# Side-chain swaps in a minibinder against a PTS EIIA domain

The target is a bacterial PTS EIIA type-2 domain-containing protein.

Target sequence: MQLKISEYLRPEAIIMEIKAKDKIAAINELVDHMVRNKLVSNGEEFVKALAKRENLESTGIGDGIAIPHARTNAVEDLILAFARSPKGIDFSSIDGKPSHIIFLIASPEGKKSEYIMALAKLSRFLRKHAVRELLRNAKDPVDVMDIVKKNEE

Starting binder: NEKEKRLKYLERELDRLAEEIESMFFKLFRLGREVRRADDEERRRELKEAYERMAERFDELVEEYEKIAKEYKKLKQ

Structure prediction before any mutation:
């Protein structure tokens, strides 16, 4: 049973140009988008969980990547979202540079193993320079989905 | 019964690996923070090398998990 990132990322959870300039604003904008698209019902609780985790320790992993994440019953199943920021967002990344690709991941408390595997696979996937370049040049959500499907192993 | 024993063994290994992966994942974030906070070039370089080694070990754990999960699924059907 191999976890596939593409099975948990929906086109409706993709923002091709996020406007936020800092990590908390980015979390709010992503969650608001997900609520508007009926992917999440309790946006306030969801933002609170993501912000709590982010304030504990930055999820900016360097190389232009941030992976805000949380385990919370504000979501009913493992869910992923994607955002791209052409100008970059300050996520206090380990290399001190802005984040241009943001992958959000969340799951309910009862799906710990799936959540950990999704987070692990996403981290490995995004450390690939070629994948990062493809995502930065993606034209639309369909293109993002195709890139993920072709490169998720 | 033999199949059931194997399935329980694989379940225990998957649980063990998930916890190990989670533990190492948090260690990676902590080490990354230390790289950002280093005020000495040589120290930062040493911490960055340690981070990369731990990331490689983390990837090995993930690969082992996927291998065992695949065996579990095949055996269960």
């Amino acid at each position: 049973m191999q976890l596939k990132i593409s099975e948990y990322l929906r086109p409706e959870a993709i923002i091709m140009e996020i406007k936020a300039k800092d990590k908390i604003a980015a979390i709010n904008e992503l969650v608001d988008h997900m609520v508007r698209n009926k992917l999440v019902s309790n946006g306030e609780e969801f933002v609170k969980a993501l912000a709590k985790r982010e304030n504990l320790e930055s999820t900016g992993i360097g190389d232009g990547i941030a992976i805000p994440h949380a385990r919370t019953n504000a979501v009913e199943d493992l869910i992923l979202a994607f955002a791209r920021s052409p100008k970059g967002i300050d996520f206090s990344s380990i290399d001190g540079k802005p984040s241009h690709i943001i992958f959000l991941i969340a799951s309910p408390e009862g799906k710990k193993s799936e959540y950990i595997m999704a987070l692990a696979k996403l981290s490995r996937f995004l450390r690939k320079h070629a994948v990062r370049e493809l995502l930065r040049n993606a034209k639309d959500p369909v293109d993002v989905m195709d890139i993920v499907k072709k490169n998720e192993e | 019964n033999e199949k059931e024993k194997r399935l329980k063994y694989l379940e225990r290994e998957l649980d063990r690996l998930a916890e190990e992966i989670e533990s190492m994942f948090f260690k990676l974030f902590r080490l990354g923070r230390e790289v950002r906070r280093a005020d000495d070039e040589e120290r930062r370089r040493e911490l960055k090398e340690a981070y990369e080694r731990m990331a490689e070990r983390f990837d090995e754990l993930v690969e082992e998990y996927e291998k065992i999960a695949k065996e579990y699924k095949k055996l269960k059907q």

Every structure and binding outcome here is predicted by computation, and none has been measured.

## 1. I21V

Binder I21, in helix 1, rests against target I116. I21V leaves the design an equally good binder in the prediction. Valine still reaches I116, although the pose shifts and binder D15 replaces E22 in a salt bridge to target K112. The extra methyl group seems dispensable, and the starting sequence remains the working design.

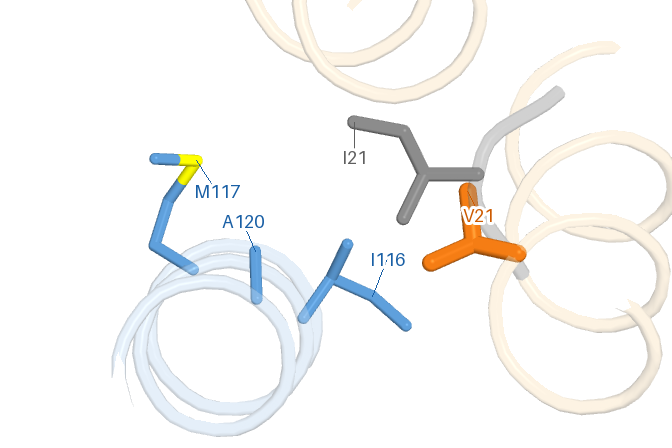
I21V beside target I116, M117 and A120, with the old side chain gray, the new one orange and target residues blue. In every panel, a dashed line is a polar contact in that particular model; the text follows the consensus of the predictions, so the two can differ.

## 2. G32S

Binder G32, further along helix 1, just grazes target I94. The computed outcome of G32S is no real change in binding. Serine only brushes target D63, probably too lightly to matter, and is not kept.

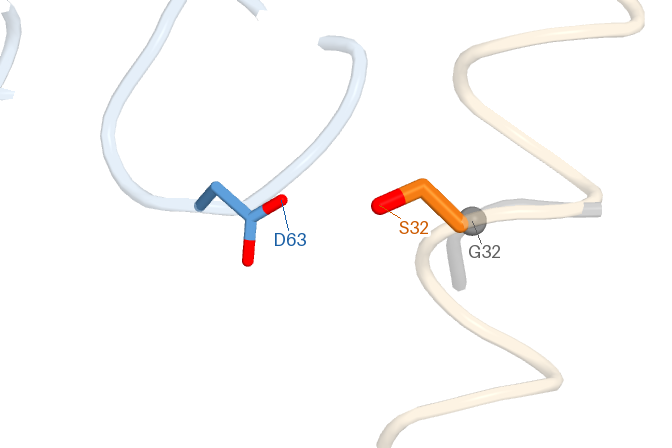
G32S near target D63, with the old binder laid onto the new pose.

## 3. R36Y

Binder R36 hydrogen-bonds from helix 1 to the backbone of target S92. Once R36Y is introduced, the modelled binding is neither tighter nor weaker. Tyrosine finds no lasting partner, suggesting that the hydrogen bond contributes little. Arginine stays.

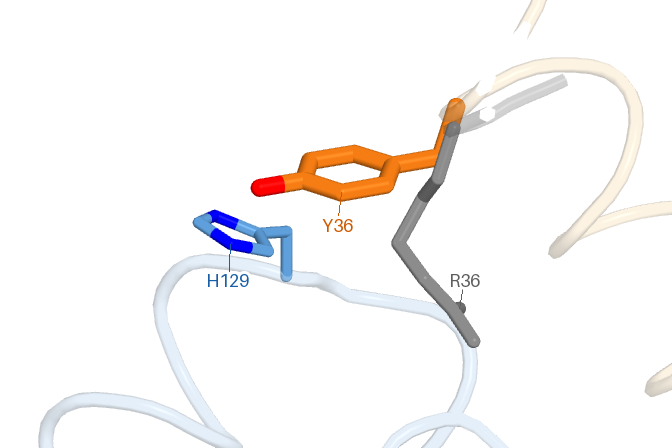
R36Y near target H129, with the old binder laid onto the new pose.

## 4. F26L, R30K and Y65V

In binder helix 1, F26 skims target R53 and R30 skims target E57, while Y65 in helix 2 lies against target M117. With F26L, R30K and Y65V in place, the binder plausibly binds better, as modelled, and this becomes the working design.

L26 now meets target E57, K30 meets target I94, and V65 keeps the M117 contact. The pose shifts, bringing binder D15 and A18 onto target K112 and breaking salt bridges from binder E22, D59 and E66. Smaller side chains may let the helices settle differently, but no single swap can take the credit.

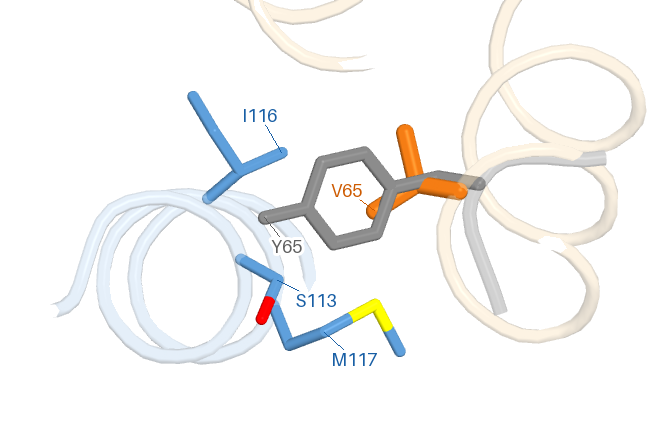
Y65V beside target S113, I116 and M117, with the old binder laid onto the new pose.

## 5. F58Q

Binder F58, in helix 2, covers A120 on a target helix. F58Q leaves the design a weaker binder in the prediction. Glutamine holds no steady contact, and binder F29 loses touch with target S123. The small alanine probably leaves room that a ring fills better than a flexible amide, so F58 stays.

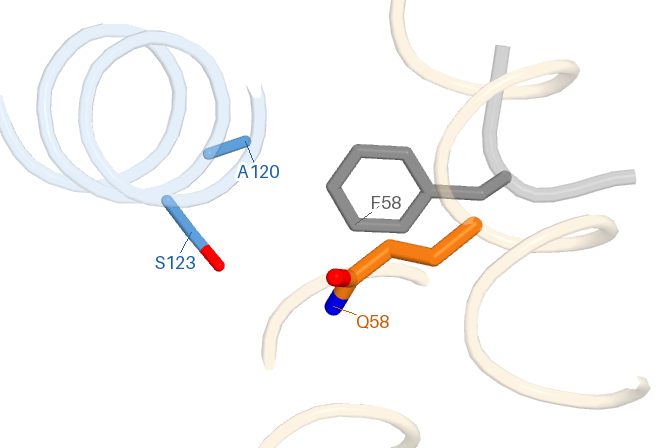
F58Q beside target A120 and S123.

## 6. K70R

Binder K70, late in helix 2, has no consistent partner on the target. The predicted outcome of K70R is essentially unchanged binding. Arginine only grazes target M1, as might be expected of a conservative swap at the rim, and is not carried forward.

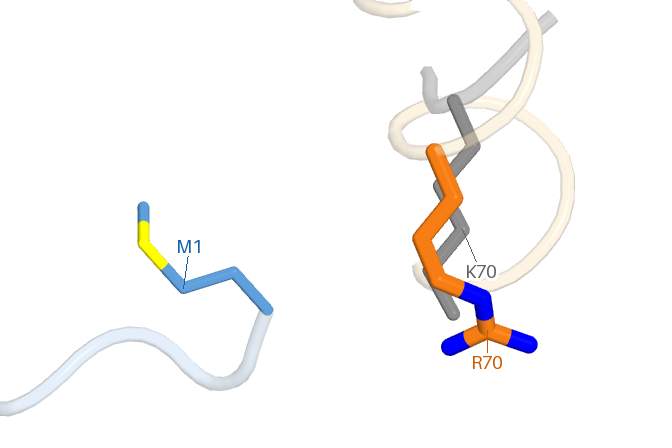
K70R near target M1.

## 7. F29Y

Binder F29, in helix 1, nestles among target I61, I67, S123 and R127. Once R127 and these neighbours face the tyrosine of F29Y, predicted binding weakens. The new ring keeps only I61. Its hydroxyl is probably hard to accommodate in this partly nonpolar pocket, and the working design retains phenylalanine.

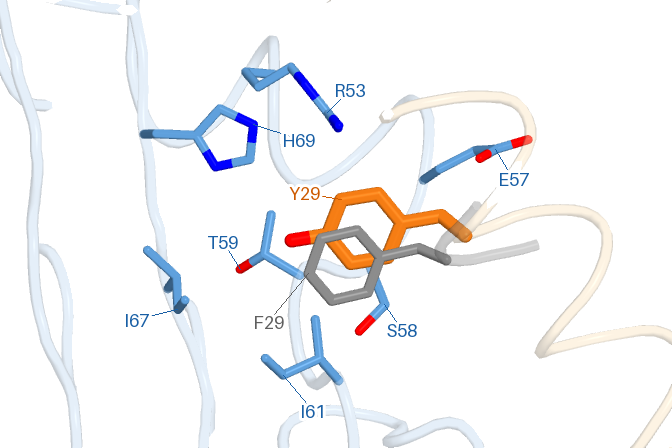
F29Y with target residues including R53, I61, I67 and H69, with the old binder laid onto the new pose.

## 8. L14D, F25S and F29E

Along binder helix 1, L14 touches target S113, F25 sits against target I67, H69, L119 and S123, and F29 fills the neighbouring pocket. With L14D, F25S and F29E in place, the binder is expected to bind far worse. It can no longer be placed reliably on the target, and the variant is dropped. Making so much of a hydrophobic face polar or charged is the likely cause, though the swaps cannot be separated.

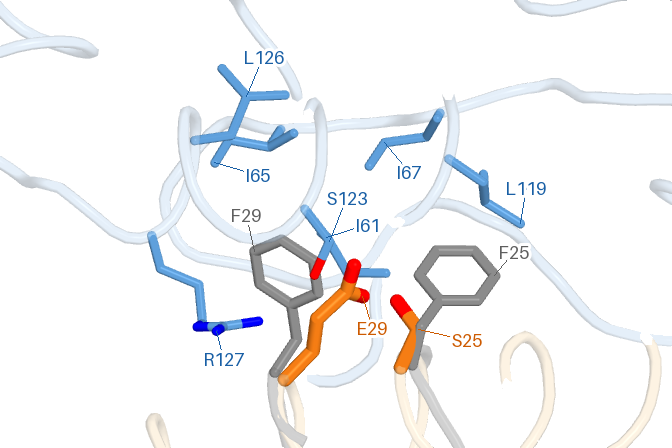
F29E and F25S near target residues including I61, I67, L119 and S123, with the variant laid onto the earlier design's pose.

## 9. R36E

In the working design, binder R36 forms a salt bridge with D63 in a target loop. R36E leaves predicted binding about as good as before. Glutamate puts a like charge near D63, but binder R33 takes up the salt bridge, which may compensate. The swap is not kept.

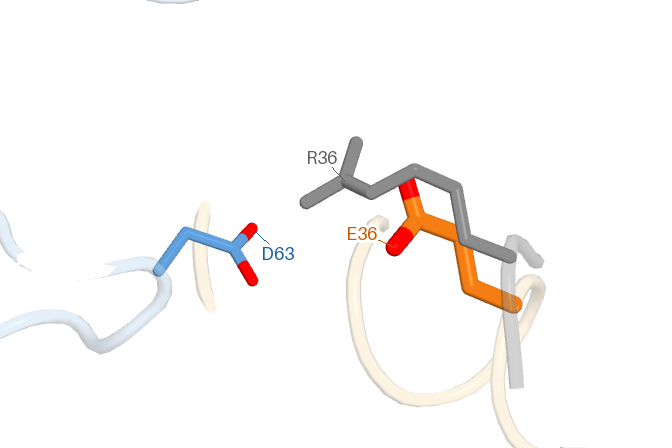
R36E beside target D63.

## 10. R36K, E66D and K73I

Binder R36 pairs with target D63, while in helix 2, E66 lies against target M1 and M117 and K73 has no regular contact. The computed outcome of R36K, E66D and K73I together is a loss of binding strength. No reliable pose emerges, so contacts cannot explain which swap matters. All three are set aside.

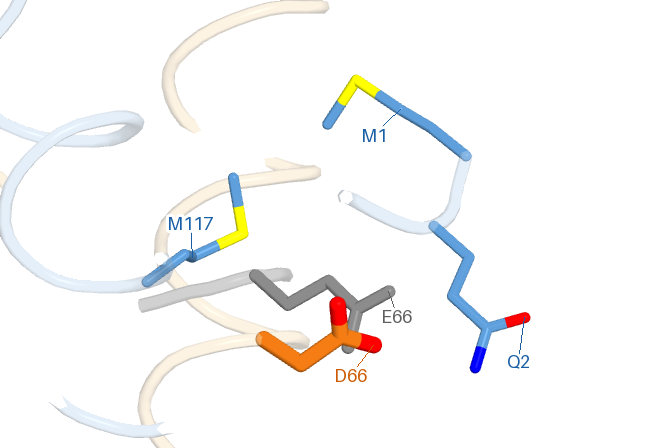
E66D near target M1, Q2 and M117.

## 11. E66R

Binder E66, against target M1 and M117, now changes alone. Once E66R is introduced, the design becomes a tighter binder in the prediction and takes over as the working design. Arginine lies along M117 without forming a new salt bridge. Removing a carboxylate from beside the methionines may help, but the contacts give no clear explanation.

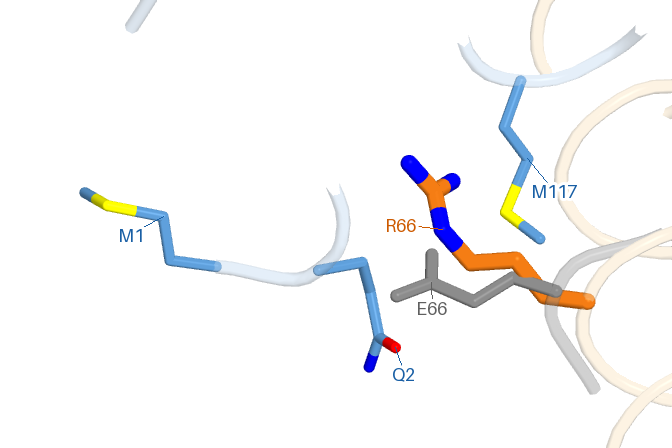
E66R near target M1, Q2 and M117.

## 12. F25I

Binder F25 presses against target I67, L119 and S123 in the middle of the interface. With F25I in place, the binder is expected to bind far better, and the swap joins the working design.

Isoleucine keeps L119 and S123 but gives up I67. Elsewhere, binder L14 gains target K112 and I116, and binder E22 trades a hydrogen bond to target Y115 for a salt bridge to target R53, while binder L26 and K30 lose contacts. A more compact hydrophobic residue probably lets the early part of helix 1 seat more closely.

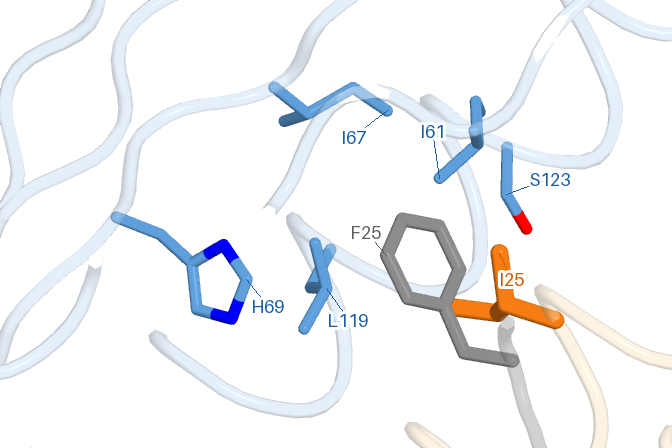
F25I among target I61, I67, H69, L119 and S123.

## 13. F58H

Binder F58 still covers target A120. F58H leaves the design an equally good binder, as modelled. Histidine preserves the contact that glutamine lost, suggesting that a flat ring matters more here than strict hydrophobicity. The working design keeps F58.

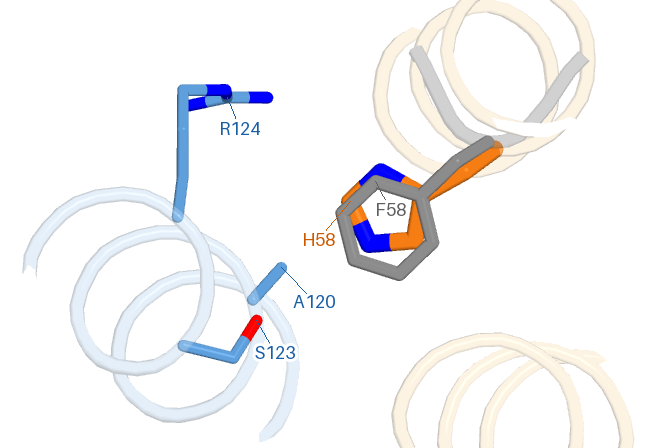
F58H beside target A120, S123 and R124.

## 14. D15Q, A18I and I25L

In binder helix 1, D15 forms salt bridges with target R71 and K112, A18 touches target I116, and I25 meets target L119 and S123. The predicted outcome of D15Q, A18I and I25L is a large loss of binding.

Q15 offers only a hydrogen bond to R71, I18 contacts K112 and I116, and L25 keeps the same partners as isoleucine. Binder L14 comes away from target K112, S113 and I116. Lost charge pairing, crowding by the branched I18 or the altered shape at position 25 could each contribute. None is kept.

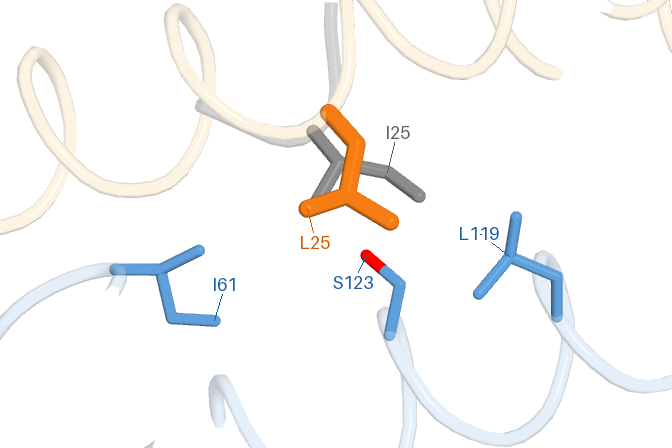
I25L beside target I61, L119 and S123.

## 15. R66H

Binder R66 runs alongside target M117. Once R66H is introduced, computed binding is neither tighter nor weaker. Histidine touches target M1 instead, which fits the idea that shedding the acid matters more than having arginine in particular. R66 stays.

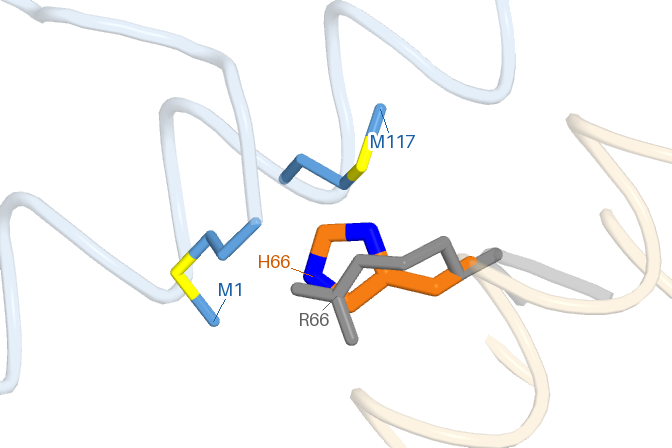
R66H near target M1 and M117.

## 16. Y51F

Binder Y51, in helix 2, makes glancing contact with target R127. With Y51F in place, the binder plausibly binds about the same, by prediction. Phenylalanine lies more fully against R127 and binder F29 picks up target I65, but these contacts apparently bring little net benefit. Tyrosine is retained.

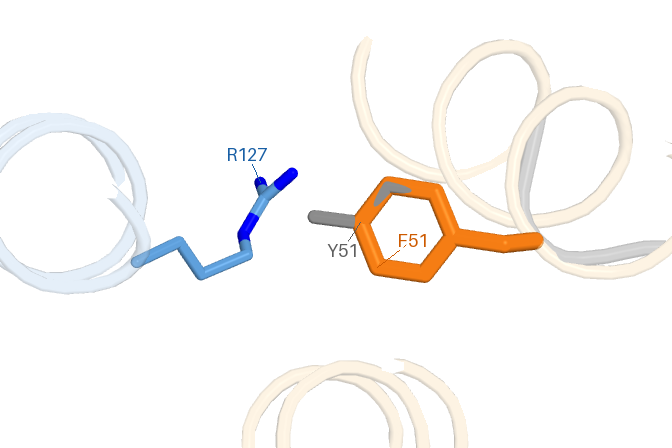
Y51F beside target R127.

## 17. A18L

Binder A18 presents only a methyl group to target I116. A18L leaves the design a stronger binder in the prediction, and is carried forward. Leucine spans target Y115 and I116, probably burying enough extra nonpolar surface to outweigh the lost salt bridge between binder D15 and target R71.

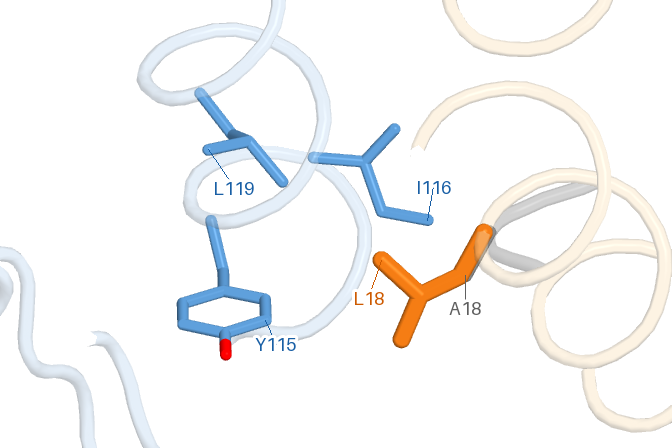
A18L beside target Y115, I116 and L119.

## 18. E22R

Binder E22 forms a salt bridge with target R53 and a hydrogen bond with target H69. The modelled outcome of E22R is no real change in binding. Arginine rests against R53 despite their like charges, so the original polar contacts seem to be worth little overall. The swap is not kept.

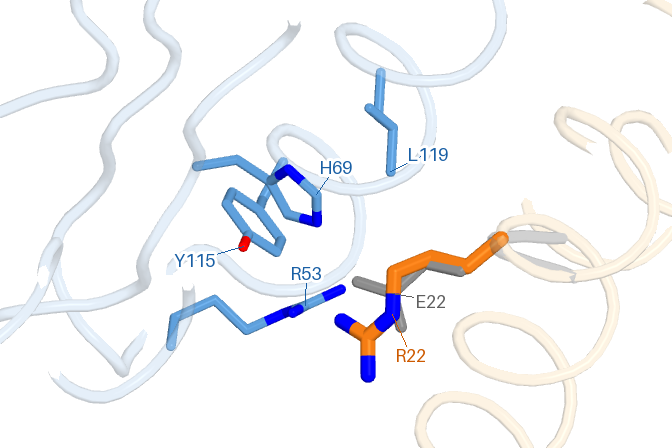
E22R among target R53, H69, Y115 and L119.

## The final design and what the target favors

The best design is variant 17, which carries A18L, F25I, F26L, R30K, Y65V and E66R and is predicted to bind far better than the start.

Final binder: NEKEKRLKYLERELDRLLEEIESMILKLFKLGREVRRADDEERRRELKEAYERMAERFDELVEEVRKIAKEYKKLKQ

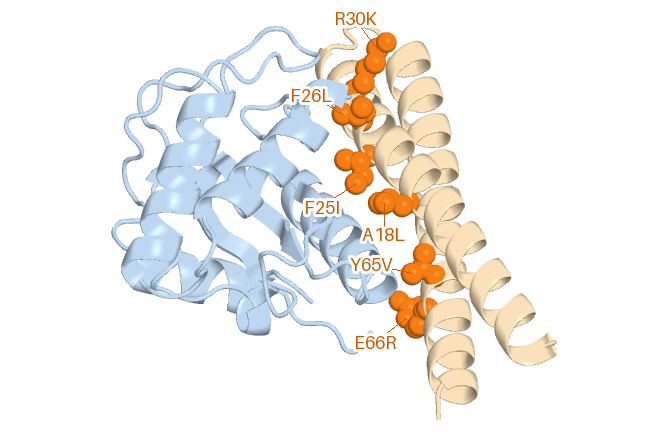
The final complex, with the target pale blue, the binder pale orange and side chains that differ from the start as orange spheres.

The predictions favor a hydrophobic stripe along binder helix 1. L14 and L18 cover the target helix from K112 to I116, while I25 and F29 sit between target loop residue I61 and the helical stretch from L119 to R127. Size matters at each site: leucine is preferred over alanine at 18, isoleucine strongly over phenylalanine at 25, and phenylalanine over tyrosine at 29. Binder D15 pairs with target K112 and seems worth keeping, though it is never changed alone.

On binder helix 2, the predictions favor a ring at 58 over target A120, and arginine or histidine rather than an acid at 66. L26, K30 and V65 are supported only as a group. Binder positions 22 and 36 tolerate even charge reversal, despite their salt bridges. The changes to avoid are a hydroxyl on the ring at 29, a flexible amide at 58, the combination of D15Q, A18I and I25L, and wholesale replacement of the hydrophobic stripe with polar or acidic residues.